The target is HypA from Nitrosocosmicus, a hydrogenase nickel incorporation protein. The sequence used here may be a single domain of it, and the binder is an 86-residue miniprotein.

Target sequence: MTKMIKLKVIPLPAEGSRTLFSTHDKDALVKGIENETYLCGNCEFVLAENVIPNTYTSIVFECPECKSYNEITS

Starting binder: SEEEILEEVKRRFEEEVRRIEEEGPGQFIMEIPIEGREHIFPMPFHKPEVSGTIPINDNSYLKLRIIKEGEGKYELEAEIKRRKSQ

The site centers on a short target strand, Leu20 to Ser22, which pairs with the binder's third strand. Around it lie target loops spanning Glu15 to Thr19 and Thr23 to Gly32, plus a patch formed by Thr55, Tyr56 and Ile59.

Every structure and binding effect here is a model's informed guess, not a measurement. Each variant is made from, and compared with, the best design so far, called the reference.

## Variant 1: position 47

The replacement p.Lys47Leu removes a binder loop lysine that rests against target Thr23 and Leu29, forms a salt bridge with Asp25, and hydrogen bonds to the backbone of Asp27 and Ala28. The variant's predicted engagement with the target intensifies, and it becomes the reference.

Leucine gives up those polar bonds and lies against target Thr23 and Asp27. Binder Ile40 and Pro48 gain contacts while others fade, so the benefit may come from the interface resettling.

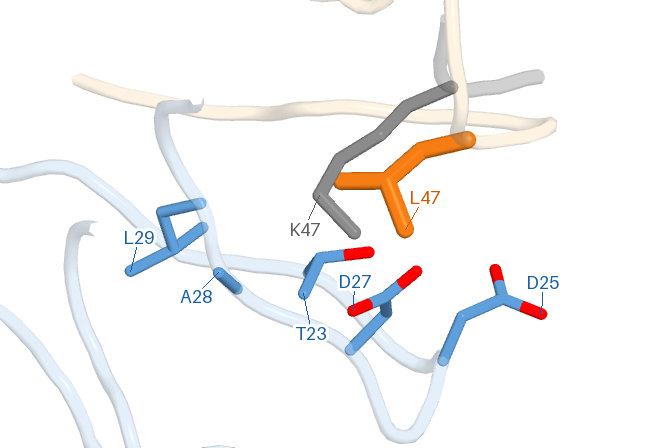
Binder p.Lys47Leu (old side chain gray, new orange) among target Thr23, Asp25, Asp27, Ala28 and Leu29 (blue). Each close-up shows one of several predicted models, with close polar atoms joined by dashes; the text counts only contacts that most of the models share.

## Variant 2: positions 39 and 45

Binder His39 grazes target Thr19, and Phe45 has no lasting contact. Were the binder to take on p.His39Gln and p.Phe45Gln, the expected result would be about the same binding, so the reference stays.

Gln39 still only brushes Thr19. Gln45 meets target Lys31 and hydrogen bonds to its backbone, perhaps gaining little over a bond to water.

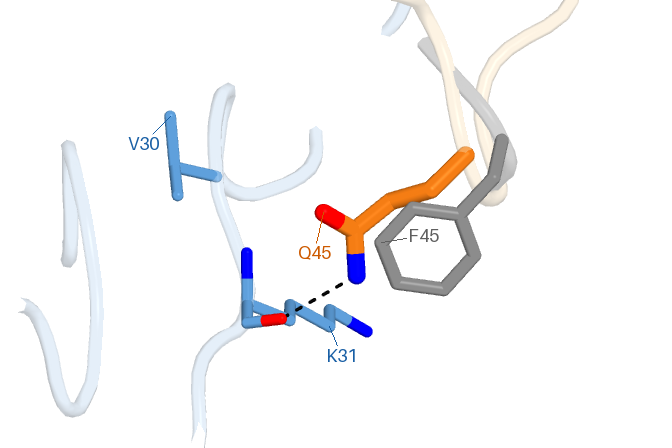
Binder p.Phe45Gln beside target Val30 and Lys31.

## Variant 3: position 40

Binder Ile40, in the second strand, sits against target Thr55, Tyr56 and Ile59. In this model, p.Ile40Arg appears to leave the binder worse at binding, and it is dropped.

Arginine trades that packing for a hydrogen bond to the Thr55 backbone. This largely nonpolar patch probably prefers a compact, greasy partner.

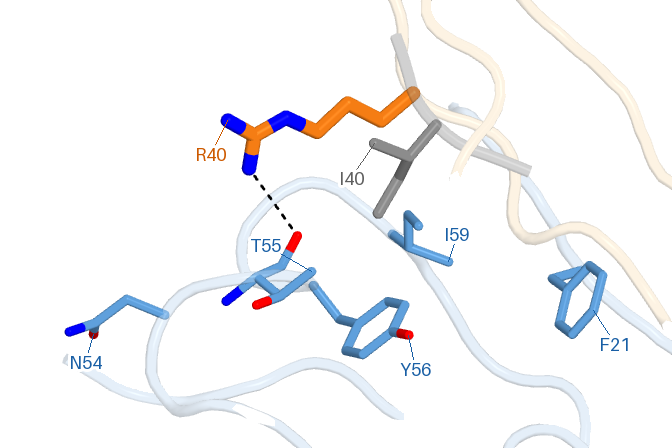
Binder p.Ile40Arg with target Phe21, Thr55, Tyr56 and Ile59.

## Variant 4: positions 40, 47 and 83

Here p.Ile40Tyr, p.Leu47Asp and p.Arg83His come together. Ile40 covers the target's Tyr56 patch, Leu47 touches target Thr23 and Asp27, and Arg83 bonds to the target's Gly16 backbone. Placed in the reference, the trio shifts predicted binding very unfavorably and is discarded.

Tyr40 retains only Thr55, while His83 bonds to the target's Glu15 backbone. Asp47 hydrogen bonds to Thr23 but puts negative charge beside target Asp25. Repulsion and lost packing are both plausible causes.

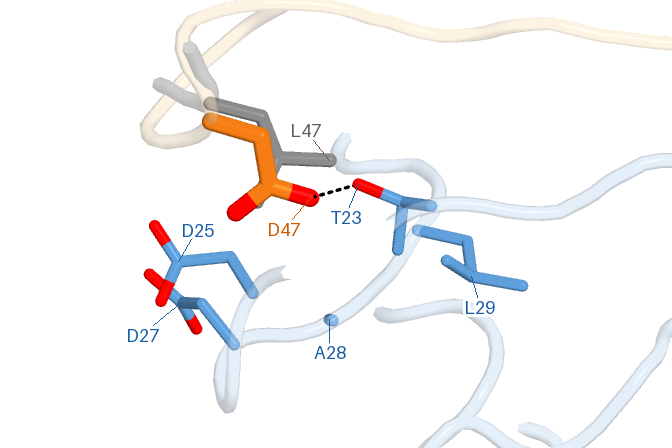
Binder p.Leu47Asp near target Thr23, Asp25 and Asp27.

## Variant 5: position 25

The replacement p.Pro25Glu alters a binder loop residue with no stable target contact. Predicted engagement remains about steady, and the reference is unchanged. Glutamate also stays clear of the target, which likely explains the indifference.

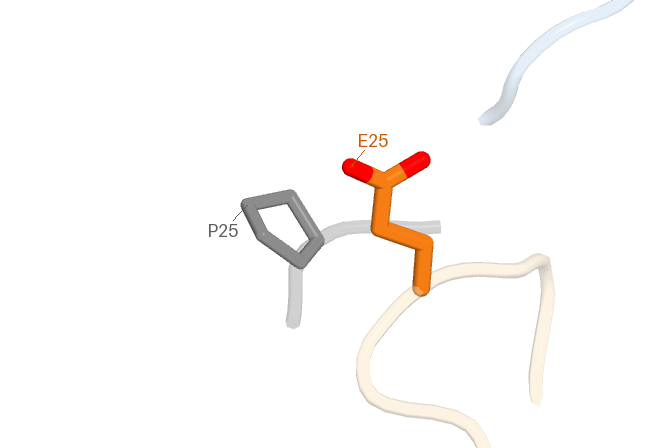
Binder p.Pro25Glu, with no target residue near enough to draw.

## Variant 6: positions 27 and 40

Binder Gln27 leans on target Gly32, Val51 and Ile52, while Ile40 covers the Tyr56 patch. With p.Gln27Met and p.Ile40Lys, the expected result would be a loss of binding, so neither is kept.

Met27 makes no lasting contact, and Lys40 reaches only target Thr55. The latter echoes the arginine result, though either replacement could be responsible.

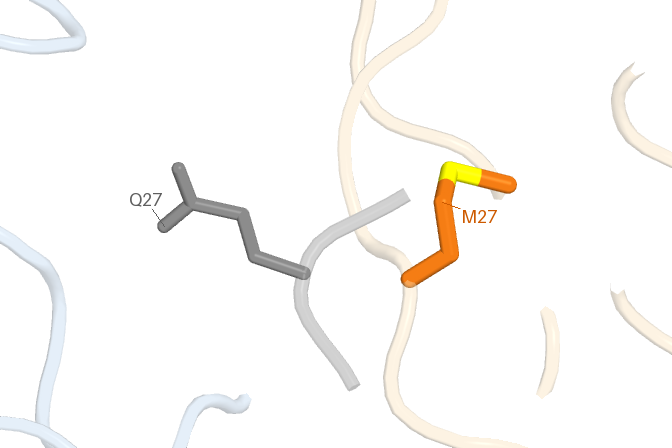
Binder p.Gln27Met, with the old binder laid onto the new pose and no target residue near enough to draw.

## Variant 7: positions 46 and 47

Binder His46 hydrogen bonds to the target's Ala28 backbone and touches Val30 and Lys31, while Leu47 meets target Thr23 and Asp27. In this model, p.His46Leu with p.Leu47Tyr appears to leave the binder far worse at binding, and the pair is dropped.

Leu46 cannot make the side-chain hydrogen bond and keeps only Lys31. Tyr47 leaves Thr23 and lies against Asp27 and Ala28. Together they probably spoil the fit between the two loops.

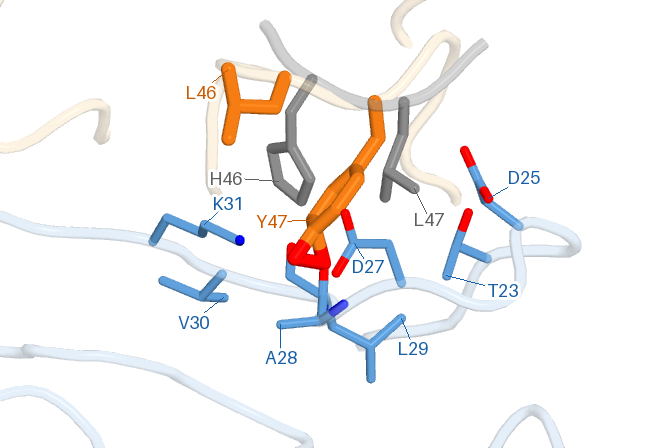
Binder p.His46Leu and p.Leu47Tyr along the target loop from Thr23 to Lys31.

## Variant 8: positions 27, 28 and 48

This variant combines p.Gln27Val, p.Phe28Arg and p.Pro48Lys. Gln27 touches target Gly32, Val51 and Ile52, Phe28 has no regular partner, and Pro48 rests on target Asp25. The set shifts predicted binding favorably and becomes the reference.

Val27 keeps only Gly32, and Arg28 stays off the target. The backbones of binder Lys48 and Glu49 now hydrogen bond to Asp25. Replacing proline frees a backbone NH, an appealing explanation, but no replacement is tested alone.

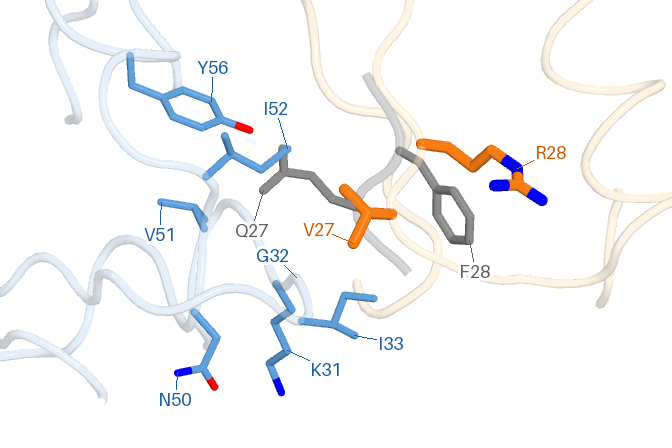
Binder p.Gln27Val and p.Phe28Arg near target Gly32, Val51 and Ile52.

## Variant 9: positions 27, 42 and 52

The replacements are p.Val27Ala, p.Pro42Ala and p.Gly52Ser. Val27 touches target Gly32, Pro42 sits against target Phe21, and Gly52 skims target Leu20. Predicted engagement fades, so the reference stands.

Ala27 hardly reaches the target, Ala42 meets Phe21 and Val30, and Ser52 touches Phe21 and bonds to the Leu20 backbone. The added contacts leave the decline without a clear explanation.

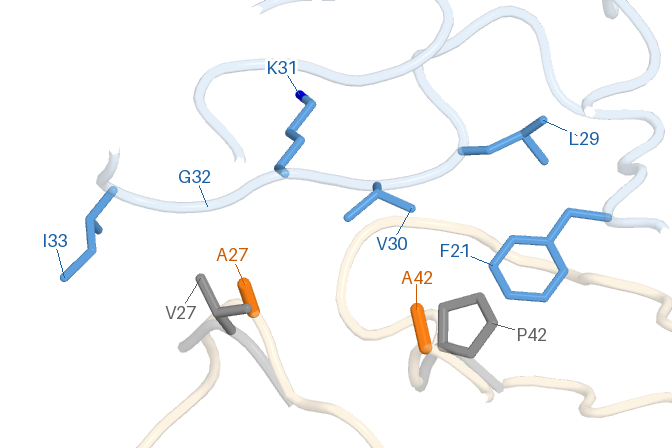
Binder p.Pro42Ala and p.Val27Ala with target Phe21, Val30, Lys31 and Gly32.

## Variant 10: positions 25 and 39

Binder Pro25 remains off the target, and His39 grazes target Thr19. Were the binder to adopt p.Pro25Glu and p.His39Arg, the expected result would be improved binding. Both enter the reference.

Neither new residue gains a firm contact, although binder Phe45 now meets target Lys31 and binder Arg83 meets target Glu15. Glu25 alone was neutral in an earlier reference, which hints at Arg39 or the combination, acting indirectly.

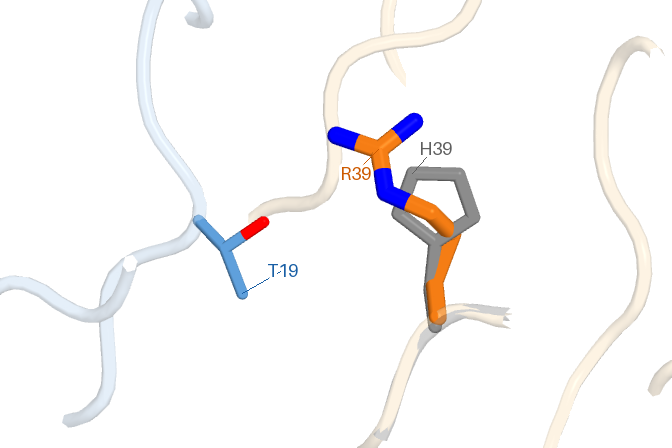
Binder p.His39Arg near target Thr19.

## Variant 11: position 39

Binder Arg39, in the second strand, only brushes target Thr19. In this model, p.Arg39Pro appears to leave the binder much worse at binding, and arginine stays.

Pro39 has no steady contact, and binder Ser51 loses a hydrogen bond to target Ser22. Proline's constrained ring and missing NH may distort the sheet that presents the binding residues.

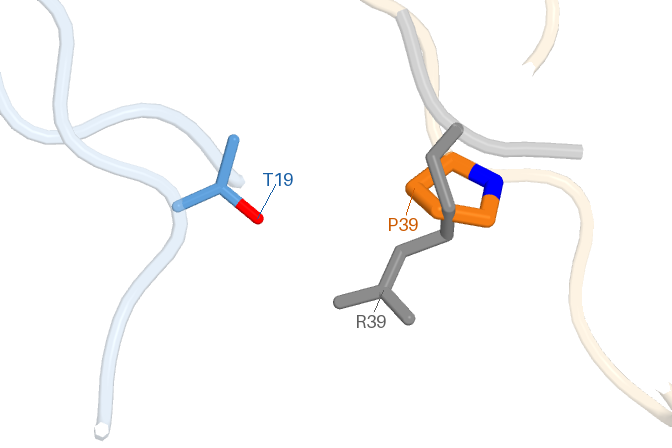
Binder p.Arg39Pro near target Thr19.

## Variant 12: position 55

Binder Pro55 nestles against target Ser17, Arg18 and Thr19. Placed in the reference, p.Pro55Val shifts predicted binding sharply downward and is set aside.

Valine keeps Ser17 and Arg18 and gains a backbone hydrogen bond to Thr19, but binder residues 40, 45 and 46 lose contacts. Proline's shape may help seat the whole strand.

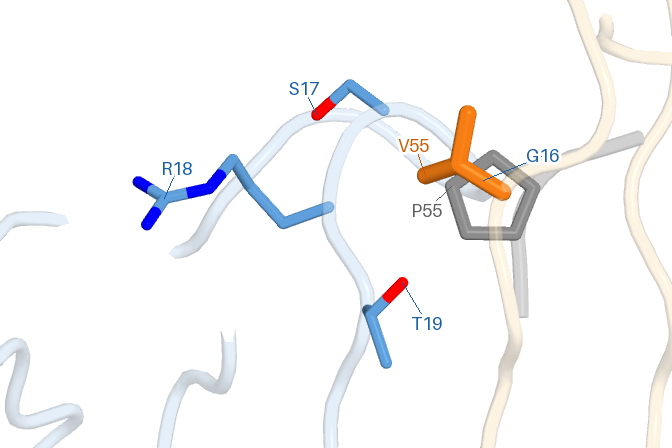
Binder p.Pro55Val against target Gly16 to Thr19.

## Variant 13: positions 39 and 53

Next come p.Arg39Glu and p.Thr53Phe. Arg39 skims target Thr19, while Thr53 bonds to the target's Arg18 backbone and pairs with its Leu20. Predicted engagement holds roughly steady, and the reference is retained.

Glu39 remains peripheral. Phe53 preserves the backbone pairing and exchanges the Arg18 bond for contact with target Glu15, Gly16 and Leu20. Gains and losses may cancel, but positive charge at binder position 39 does not look essential.

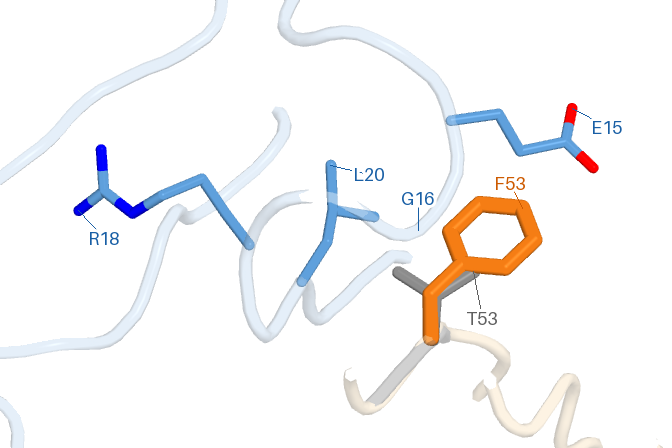
Binder p.Thr53Phe with target Glu15, Gly16, Arg18 and Leu20.

## Variant 14: positions 42, 45 and 51

Binder Pro42 touches target Phe21, Phe45 touches target Lys31, and Ser51 hydrogen bonds with target Ser22. With p.Pro42Tyr, p.Phe45Ala and p.Ser51Glu, the expected result would be a large loss of binding. None is carried forward.

Tyr42 adds target Val30, but Ala45 loses Lys31, and Glu51 keeps only the main-chain pairing with Ser22. Binder Ile40 also leaves target Tyr56, perhaps displaced by the bulky tyrosine.

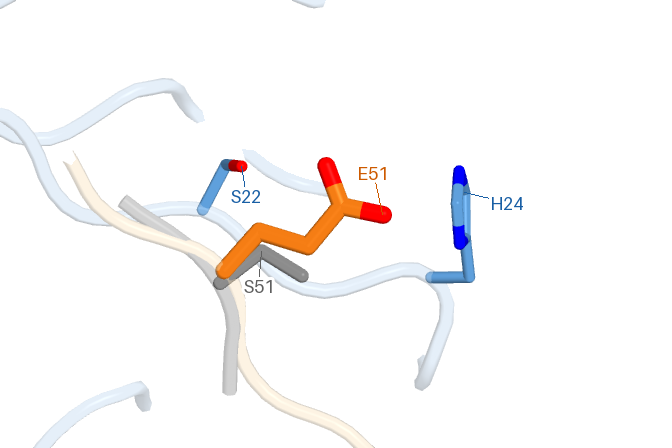
Binder p.Ser51Glu beside target Ser22 and His24.

## Variant 15: positions 52 and 55

Binder Gly52 lightly meets target Leu20 and Ser22, and Pro55 lies along target Ser17 to Thr19. In this model, p.Gly52Asp with p.Pro55Gln appears to leave the binder far worse at binding, and both are dropped.

Asp52 presses a charge against target Phe21, Gln55 retains only Ser17, and binder Ile40 slips off target Tyr56 and Ile59. Either replacement could be disturbing the strand's fit.

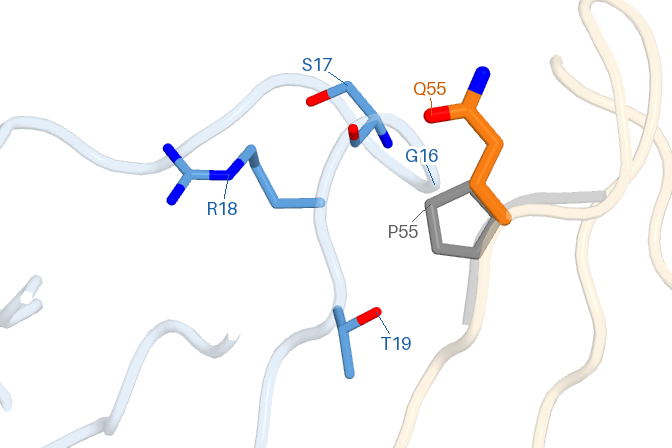
Binder p.Pro55Gln against target Gly16 to Thr19.

## Variant 16: positions 27, 42 and 83

This set is p.Val27Glu, p.Pro42Tyr and p.Arg83Lys. Val27 touches target Lys31 and Gly32, Pro42 touches target Phe21, and Arg83 meets target Glu15 and bonds to the Gly16 backbone. Predicted binding shifts very unfavorably, and the reference stays.

Glu27 gains hydrogen bonds to target Ile52 and Tyr56, and Tyr42 spreads onto target Leu29 and Val30. However, Lys83 loses arginine's bond, and binder Ile40 again leaves Tyr56. The new contacts may come at the expense of better ones.

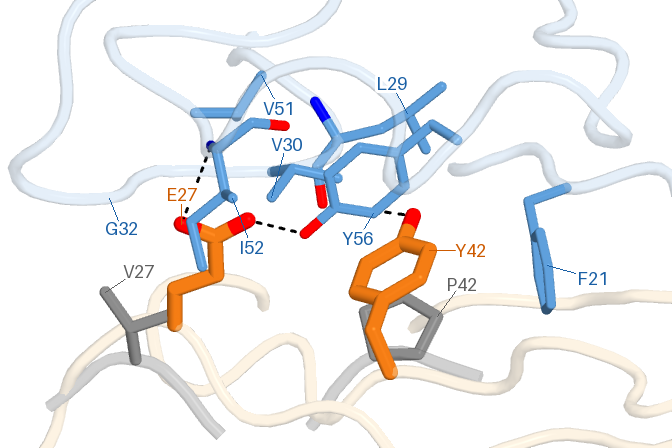
Binder p.Val27Glu and p.Pro42Tyr with target Phe21, Val30, Ile52 and Tyr56.

## Variant 17: positions 29 and 82

Binder Ile29 grazes target Tyr56, and Arg82 grazes target Glu15. With p.Ile29Val and p.Arg82Glu, predicted engagement fades greatly, and neither is kept.

Val29 sits more firmly on Tyr56, while Glu82 remains marginal and binder residues 45 to 47 lose contacts. Repulsion from Glu15 or altered packing within the binder could contribute, but the contacts do not settle it.

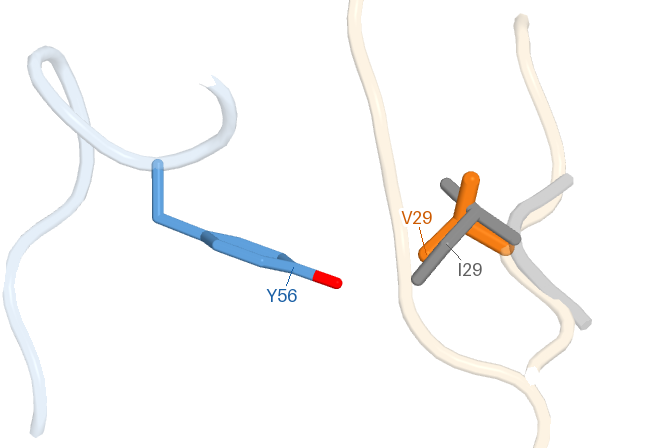
Binder p.Ile29Val beside target Tyr56.

## What the target wants

The best design is variant 10, carrying p.Pro25Glu, p.Gln27Val, p.Phe28Arg, p.His39Arg, p.Lys47Leu and p.Pro48Lys. It is predicted to bind far better than the start, with a confidently modelled interface.

Final binder: SEEEILEEVKRRFEEEVRRIEEEGEGVRIMEIPIEGRERIFPMPFHLKEVSGTIPINDNSYLKLRIIKEGEGKYELEAEIKRRKSQ

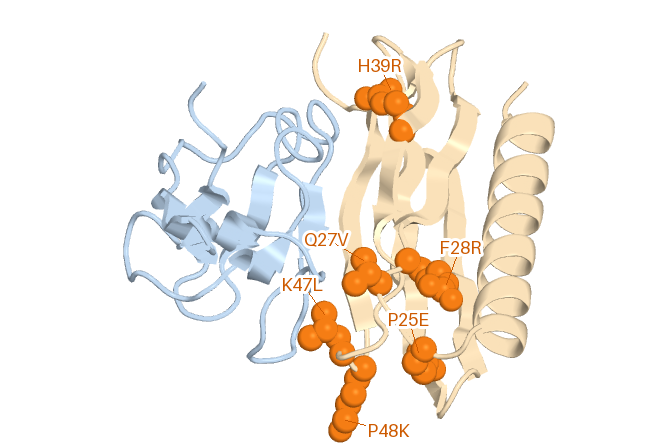
The final complex, with the target pale blue, the binder pale orange and side chains that differ from the start as orange spheres.

The predictions favor an intact strand pairing, with binder Ser51 and Thr53 bonded to target Ser22 and Leu20, and Pro55 against target Ser17 to Thr19. They favor nonpolar cover beside it: binder Ile40 on target Tyr56 and Ile59, and Phe41 and Pro42 on target Phe21.

Along the target's Thr23 to Lys31 loop, the favored binder has histidine at 46 bonding to the Ala28 backbone, leucine at 47, and backbone groups at 48 and 49 available to Asp25. At the other end, binder Tyr61 and Arg83 hold target Glu15 and Gly16.

The clearest predicted liabilities in the binder are arginine at 40, proline at 39 and valine in place of Pro55. Combined replacements also caution, less directly, against acid at 47, tyrosine at 42 and side chains at Gly52. Throughout, the predictions favor preserving the overall fit over adding a hydrogen bond that disturbs it.